# Fitting a Minibinder to a Sulfolobales PIN Domain

A phenylalanine juts from a helix of the target, offering its ring to whatever settles beside it. The target is a PIN domain-containing protein from Sulfolobales, possibly just one domain of it, and the design is a 92-residue minibinder.

Target sequence: MIELRIVMDSYAWIEFFLGSDKGKKVFEILSSVDEILTPDLVLAEIGRKYIREGVDEKTAIERLKFIEENSVILCINSELSVEGAMAYIELLSKAKSEGKNKPSLTDSVLLAISRKYTAKIVTGDEIFKGINEVIFI

Starting binder: SEEEEEELEREFRRHMRKTFFKALESFLAIHEERKKHGLDDQEEVEADLRKVFDALLPDSLPEARKIFGGDADEDIVEIFERLYAVALVYVR

Here is the predicted structure of the unmutated complex.
Amino acid sequence: MIELRIVMDSYAWIEFFLGSDKGKKVFEILSSVDEILTPDLVLAEIGRKYIREGVDEKTAIERLKFIEENSVILCINSELSVEGAMAYIELLSKAKSEGKNKPSLTDSVLLAISRKYTAKIVTGDEIFKGINEVIFI
Amino acid sequence: SEEEEEELEREFRRHMRKTFFKALESFLAIHEERKKHGLDDQEEVEADLRKVFDALLPDSLPEARKIFGGDADEDIVEIFERLYAVALVYVR
């Protein structure tokens, strides 16, 4: 049987911890999939966002530990760095053709991981609309 | 081997996650139905949620001890409490 694998962006995790309407969609996804991937960059992004928004350090650490305990943390190595750069060029071209903002480095890494590990990207970012293997929230 | 132990740990964590999230999903369905009929008392809902989660922990400990060894109880309780903290967000 083919296993369902996902890769999570920062926004998806943050909405999940909020328990928002979008977070409830993420909750349902997390309960049904076999494997959850989280790029190590995403942990750093979440930590920065929480501290900047005034979330206390203990709460921020506890949420990051939850992510570490409930997903596979992927280290960005030399191969993923190059694969991400190639994905960035593709996403940048798409954004320009659609009149949208430039993709982030994290967006490009998410796409590279999705392709390398056959994982669907869980995201709310419009840049990913029309790309196969996306679960839009 | 180290690789085999890591795979067993990953598999156990996946199973814990799926079990806990399924239990929460079922609980939320019941809570939503009771809420529609005005039968929700927040203290009662949280007490019921705690009972559901407490029932899951003892079932997990024997398997955790086989996989992780003698220190498993403290680590598993911490993981369980983080799962429960998230569950509270969804019932509040």
């Amino acid at each position: 049987m083919i296993e369902l694998r996902i890769v999570m962006d920062s926004y998806a995790w943050i909405e999940f911890f909020l328990g928002s309407d979008k977070g409830k969609k993420v909750f349902e996804i997390l309960s049904s999939v076999d494997e959850i991937l989280t790029p190590d960059l995403v942990l750093a992004e979440i930590g920065r966002k929480y501290i900047r928004e005034g979330v206390d350090e203990k709460t921020a650490i506890e949420r990051l530990k939850f992510i570490e305990e409930n997903s596979v943390i992927l280290c960005i190595n030399s191969e993923l760095s190059v694969e991400g750069a190639m994905a960035y060029i593709e996403l940048l071209s798409k954004a320009k053709s659609e009149g949208k903002n430039k993709p982030s480095l994290t967006d490009s890494v998410l796409l590279a991981i999705s392709r390398k590990y056959t994982a669907k990207i869980v995201t709310g970012d419009e840049i990913f609309k029309g790309i196969n293997e996306v679960i839009f929230i | 081997s180290e690789e085999e132990e890591e795979e067993l740990e990953r598999e156990f964590r996946r199973h814990m996650r799926k079990t806990f999230f399924k239990a929460l999903e079922s609980f939320l369905a019941i809570h939503e139905e009771r809420k529609k009929h005005g039968l929700d008392d927040q203290e009662e809902v949280e007490a019921d949620l705690r009972k559901v989660f407490d029932a899951l922990l003892p079932d997990s400990l024997p398997e955790a001890r086989k996989i992780f060894g003698g220190d498993a109880d403290e680590d598993i309780v911490e993981i369980f409490e983080r799962l429960y903290a998230v569950a509270l967000v969804y019932v509040r």

That phenylalanine, F27, belongs to a hydrophobic patch with target F16, F17, L30 and F66, bordered by acidic residues. The binder lays its first and third helices across this surface. Each mutant is made from the incumbent, the best design so far. All structures here are predicted, and the effect of each swap is inferred from those predictions rather than measured.

## 1. R13K+E25K

What happens when R13K+E25K puts two lysines on the first helix? Predicted affinity holds about level, and the starting design stays.

Binder K25 rests on target F27, as the glutamate does, and adds a salt bridge to E28. Position 13 only grazes the target either way, while binder F21 loses touch with target F66. A new charge pair need not bring a net gain.

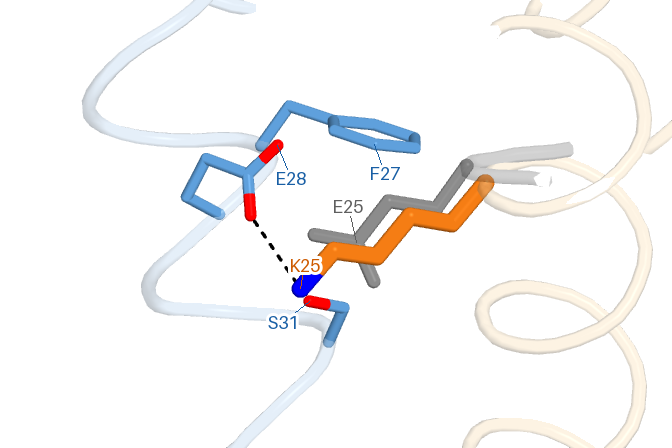
E25K beside target F27, E28 and S31, with the old side chain gray, the new one orange and target residues blue. In every panel, a dashed line is a polar contact in that particular model; the description keeps to bonds found in a majority of the models.

## 2. R14H+E25M+R82Y

How does the binder take R14H+E25M+R82Y? Predicted affinity decreases sharply, and the mutant cannot be placed reliably on the target.

In the incumbent, R14 forms a salt bridge with target E35, and R82 does so with E62 and E69. Neither tyrosine nor a mostly neutral histidine replaces that charge, a plausible cause, although methionine replacing E25 beside target F27 may contribute.

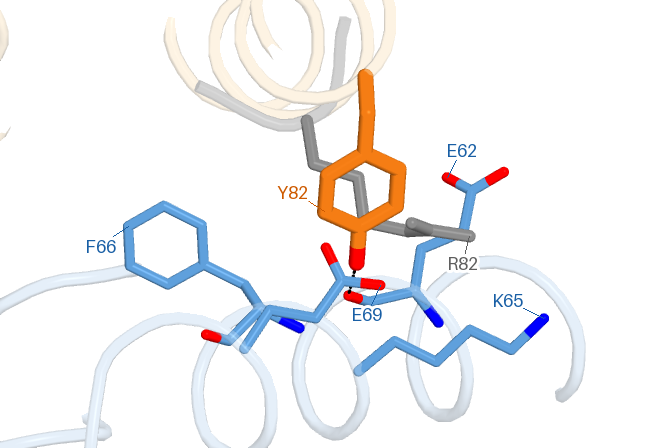
R82Y with target E62, K65, F66 and E69.

## 3. L83Q+V86S+Y90F

What about L83Q+V86S+Y90F, all on the third helix? The combination is computed to be strongly unfavorable.

Binder Y90 lies along target F16, G19, G23, K24 and F27, hydrogen bonding to the backbone of F16 and G23. Phenylalanine lacks the hydroxyl for those bonds, and in a shifted pose it meets F16, F17 and F66. Binder S86 keeps target F66 but loses valine's contact with F16 and F17, and Q83 finds no lasting partner. The helix seems to lose its anchorage, though no single swap can be blamed.

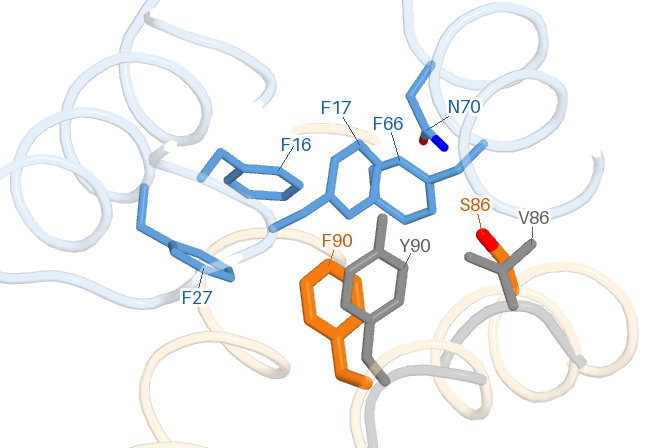
Y90F and V86S near target F16, F17, F27, F66 and N70, with the old binder overlaid on the new pose.

## 4. K18R+I79V+V89E

Which way does K18R+I79V+V89E move things? It is predicted to diminish binding.

The contacts do not show why. Binder R18 preserves the salt bridge to target D34, V79 still touches target E69, and position 89 merely brushes target F17 and L18. A glutamate may be unwelcome near those nonpolar residues, but that is conjecture.

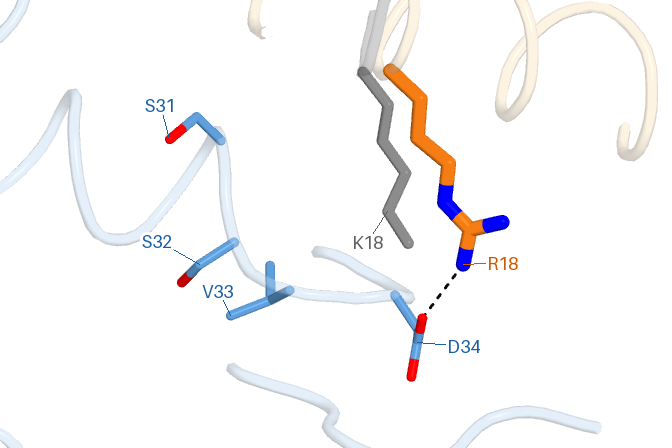
K18R beside target S31, S32, V33 and D34.

## 5. R14K+E25K

And if the lysines come as R14K+E25K? Predicted affinity is essentially unchanged, so the incumbent remains.

Binder K14 still leans on target D34 but gives up arginine's hydrogen bond to that backbone and its salt bridge to E35. Binder K25 again pairs with target E28, and F21 again leaves target F66. Gains and losses may cancel, or each may be small.

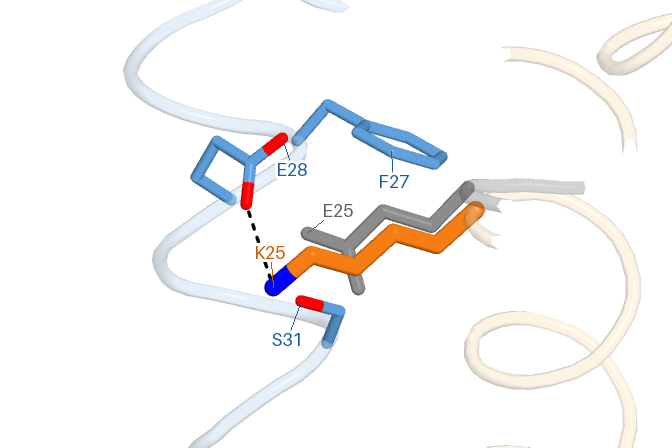
E25K with target F27, E28 and S31.

## 6. R14H+K18E

What does R14H+K18E do to the first helix's fit? The pair is computed to be unfavorable.

Binder H14 touches target D34 without arginine's hydrogen bond or its bridge to E35. Reversing the charge at position 18 removes the bridge to D34, and binder F21 parts from target F66. This acidic edge probably prefers positive partners.

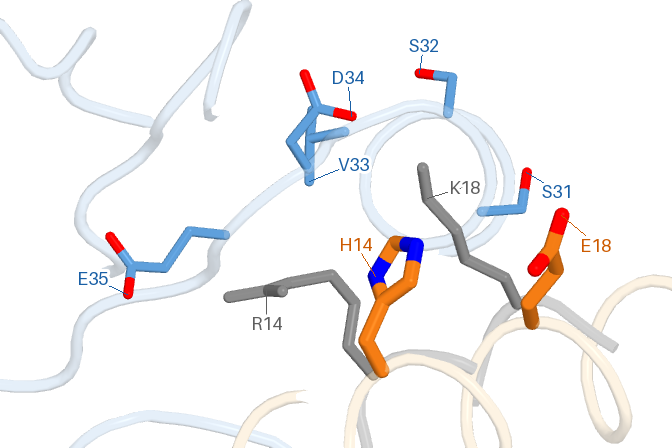
R14H and K18E opposite target S31 through E35.

## 7. R17S+V77R+E81R

Suppose R17S+V77R+E81R removes an arginine from the first helix and adds two to the third: what follows? Predicted affinity increases, and this mutant becomes the incumbent.

Binder R17 reaches target I36 and the backbone of L30, V33 and D34, whereas the short serine hydrogen bonds to N70. Binder R81 forms a salt bridge with target E62, where the glutamate has no stable contact, and binder K22 gains a hydrogen bond to the backbone of target S31. Position 77 stays out of the interface. Better charge matching may help, but the swaps share the credit.

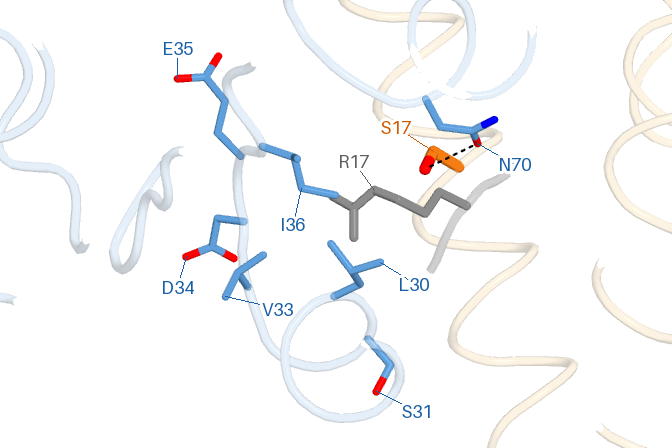
R17S among target L30, V33, D34, I36 and N70.

## 8. R10K+F21R+E25Q

How does R10K+F21R+E25Q compare? It is predicted to diminish binding greatly.

Binder F21 nestles among target F16, F27, L30 and S31. Arginine abandons the aromatic rings and turns toward the backbone of V33 and D34. Binder Q25 also leaves target F27, for S31, and K10 loses target V72. The new hydrogen bonds apparently cannot repay the lost hydrophobic packing.

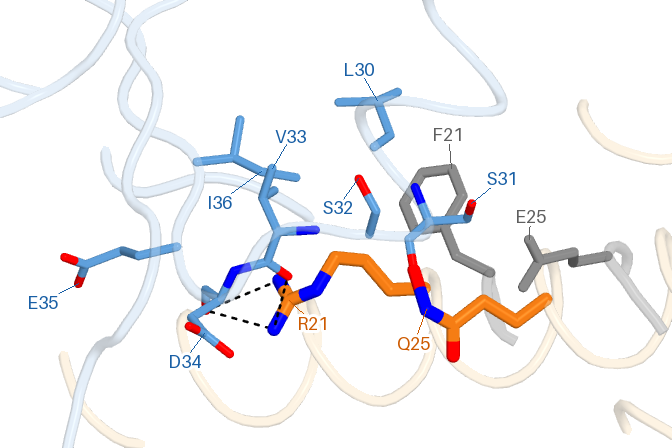
F21R and E25Q along target L30 through I36.

## 9. R13H+S17I+I79R

Where does R13H+S17I+I79R lead? Predicted affinity decreases.

Binder I17 touches target I36 but cannot make serine's hydrogen bond to N70. Binder H13 only skims target E69, which R13 rests against, while R79 keeps its contact with E69 and adds a bond to that backbone. Losing N70 is one possible cause, though the swaps cannot be separated.

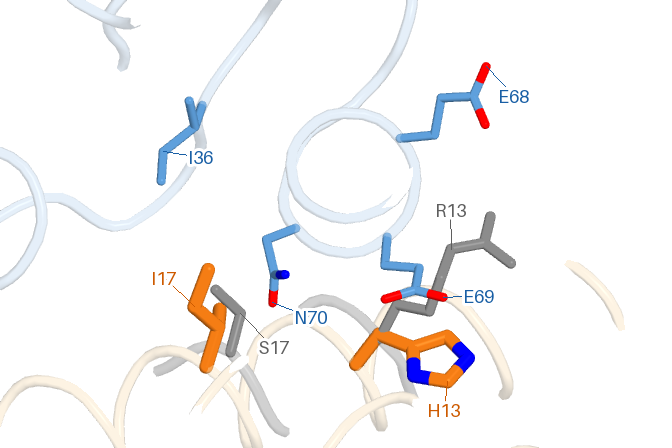
S17I and R13H with target I36, E68, E69 and N70.

## 10. R13Y+F20Y+Y90N

What comes of R13Y+F20Y+Y90N, which adds two tyrosines and removes another? The result is computed to be highly unfavorable, with no dependable placement of the binder.

Only the old contacts offer guidance. Binder R13 touches target E69 and F20 scarcely reaches target F66, while Y90 spans the surface from F16 to F27. Asparagine is probably too short and polar to fill that space, making it the leading suspect.

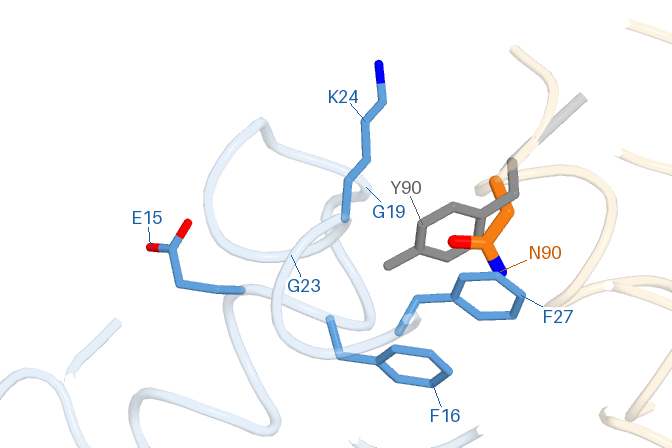
Y90N near target F16, G19, G23, K24 and F27, with the mutant overlaid on the incumbent's pose.

## 11. R13A+R81K+Y90E

What should we expect from R13A+R81K+Y90E? Predicted affinity decreases steeply, and the binder's position is again uncertain.

Binder K81 could in principle still pair with target E62, and A13 is probably too short to reach E69. Glutamate at 90 would put a charge where a ring covers target F16 and F27. Every mutant lacking Y90 so far fares much worse, which suggests that both ring and hydroxyl matter, although each carries other swaps.

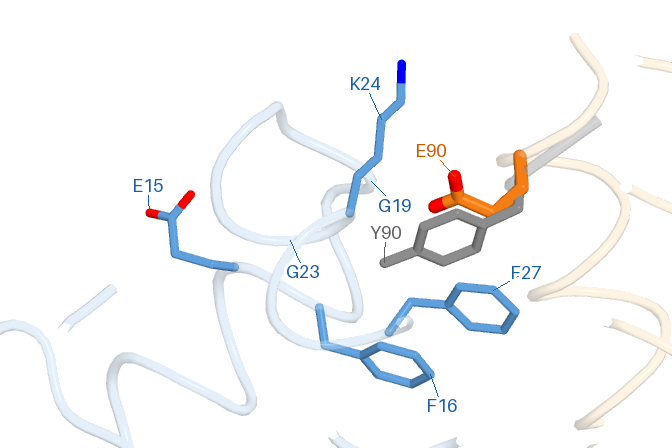
Y90E near target F16, G19, G23, K24 and F27, with the mutant superimposed on the incumbent's pose.

## 12. E25K+L83Q

Both swaps in E25K+L83Q have appeared before, so what do they do together? They are predicted to boost binding, and both pass into the new incumbent.

Binder K25 keeps target F27 and bridges to E28. Binder Q83 retains leucine's contact with target F66, while its amide adds a hydrogen bond to N70. Binder S17 also gains a bond to the N70 backbone, and R14 meets target I2.

Since the earlier E25K mutants change little, glutamine may make the difference, but the background has changed too. Its showing in mutant 3 may reflect the swaps accompanying it there.

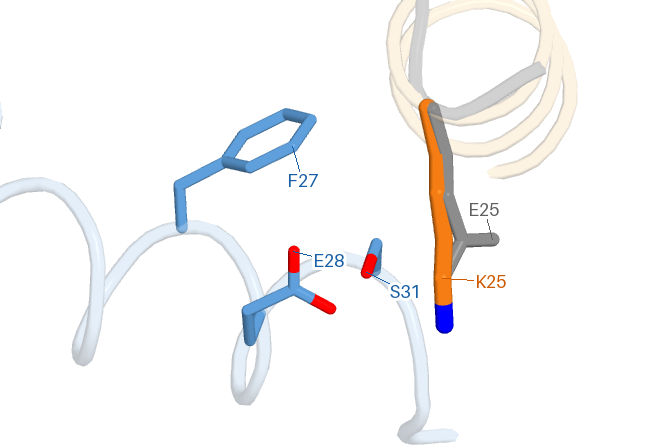
E25K next to target F27, E28 and S31.

## 13. R13K+H31L

Does R13K+H31L shift the balance? It is computed to be roughly neutral, and the incumbent stands.

Neither original residue holds the target steadily. Binder K13 now hydrogen bonds to the backbone of target E68 and S71, but S17 loses its bonds to target N70, perhaps an even trade. Binder L31 remains unengaged.

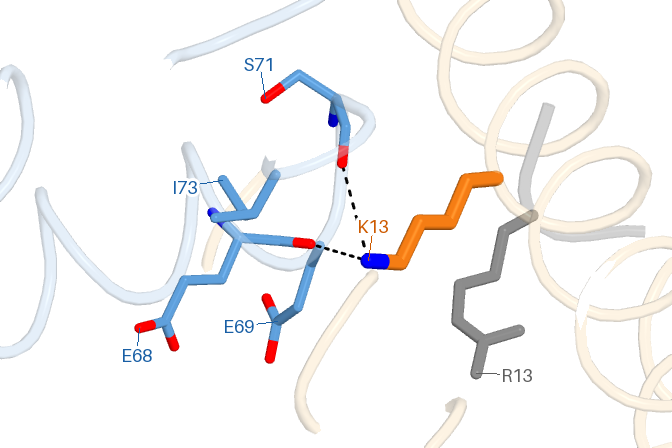
R13K with target E68, E69, S71 and I73.

## 14. K25R+R82F

What if K25R+R82F brings in one arginine and takes out another? The pair is predicted to diminish binding.

Binder R25 keeps lysine's contacts with target F27 and E28 and adds S31. Binder F82 lies against target E62, K65 and F66, but forfeits the salt bridges to E62 and E69. That loss is the likelier cause, even though binder R13 picks up a bridge to E69, and it agrees with the mutant carrying R82Y.

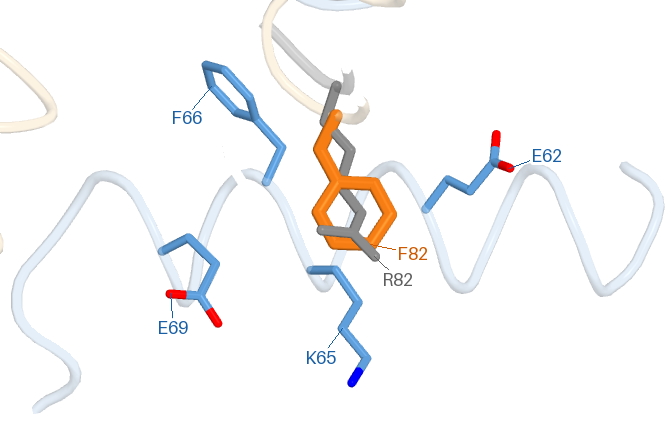
R82F against target E62, K65, F66 and E69.

## 15. Q83R+V86D

How does the third helix handle the new charges of Q83R+V86D? Predicted affinity decreases by a wide margin, and no trustworthy pose emerges.

In the incumbent, V86 sits among target F16, F17 and F66, where an aspartate would have to shed water with no opposite charge to meet. That reading also fits the mutant carrying V86S. Arginine may further disrupt Q83's fit with target F66 and N70.

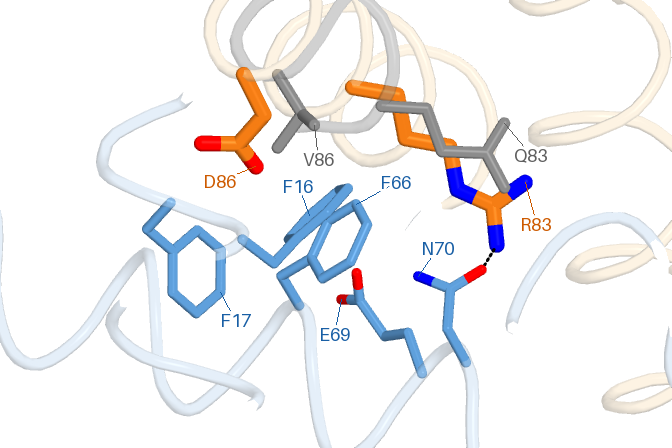
V86D and Q83R with target F16, F17, F66, E69 and N70.

## 16. R14W+F21L+L24F

What happens when R14W+F21L+L24F rearranges the rings on the first helix? The set is computed to be very unfavorable.

The binder shifts, and its L21 keeps target F27 and S31 but misses F16 and L30. Binder F24 touches target F27, just as leucine does. Binder W14 loses arginine's contacts with target I2 and E35, and K18 loses its bridge to D34. Together with mutant 8, this suggests that position 21 needs a large nonpolar side chain, though neither mutant isolates it.

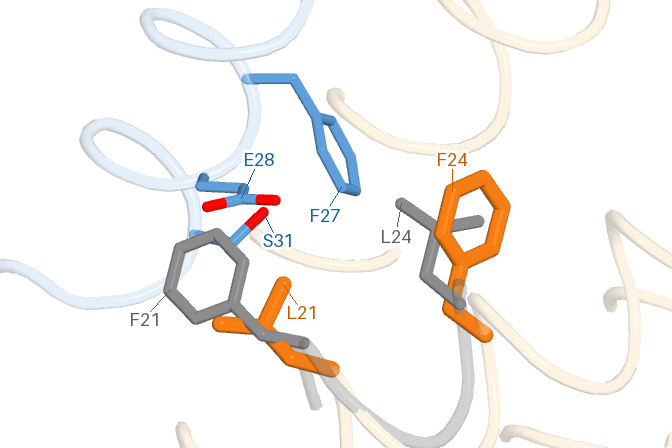
F21L and L24F near target F27, E28 and S31, with the old binder overlaid on the new pose.

## What this target wants

The best design overall is mutant 12, which carries R17S+E25K+V77R+E81R+L83Q relative to the start. Its predicted affinity is higher, and its interface is modelled with confidence.

Final binder: SEEEEEELEREFRRHMSKTFFKALKSFLAIHEERKKHGLDDQEEVEADLRKVFDALLPDSLPEARKIFGGDADEDIREIFRRQYAVALVYVR

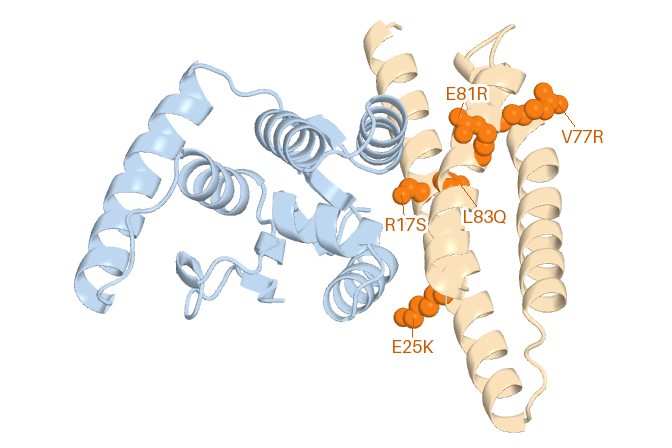
The final complex, with the target pale blue, the binder pale orange and side chains that differ from the start as orange spheres.

The predictions favor a hydrophobic center. Binder F21 supplies a ring against target F16, F27 and L30, with L24 and L28 also covering F27. Binder V86 offers a compact nonpolar side chain to target F16, F17 and F66, and Y90 combines aromatic packing with hydrogen bonds to the target backbone.

Around that center, they favor positive charges facing the target's acids: binder R14 with E35, K18 with D34, R81 with E62, and R82 with E62 and E69. Binder K25 pairs with target E28, though its own benefit is unproven. Neutral hydrogen bonders, binder S17 and Q83, appear to suit target N70.

The changes to avoid, judging from swaps made in groups, are replacing Y90, shrinking or charging F21, making V86 polar, putting an aromatic ring at 82, and stripping the positive charge from 14 and 18 together. In these predictions, added polar contacts accompany a gain only when the hydrophobic center stays intact.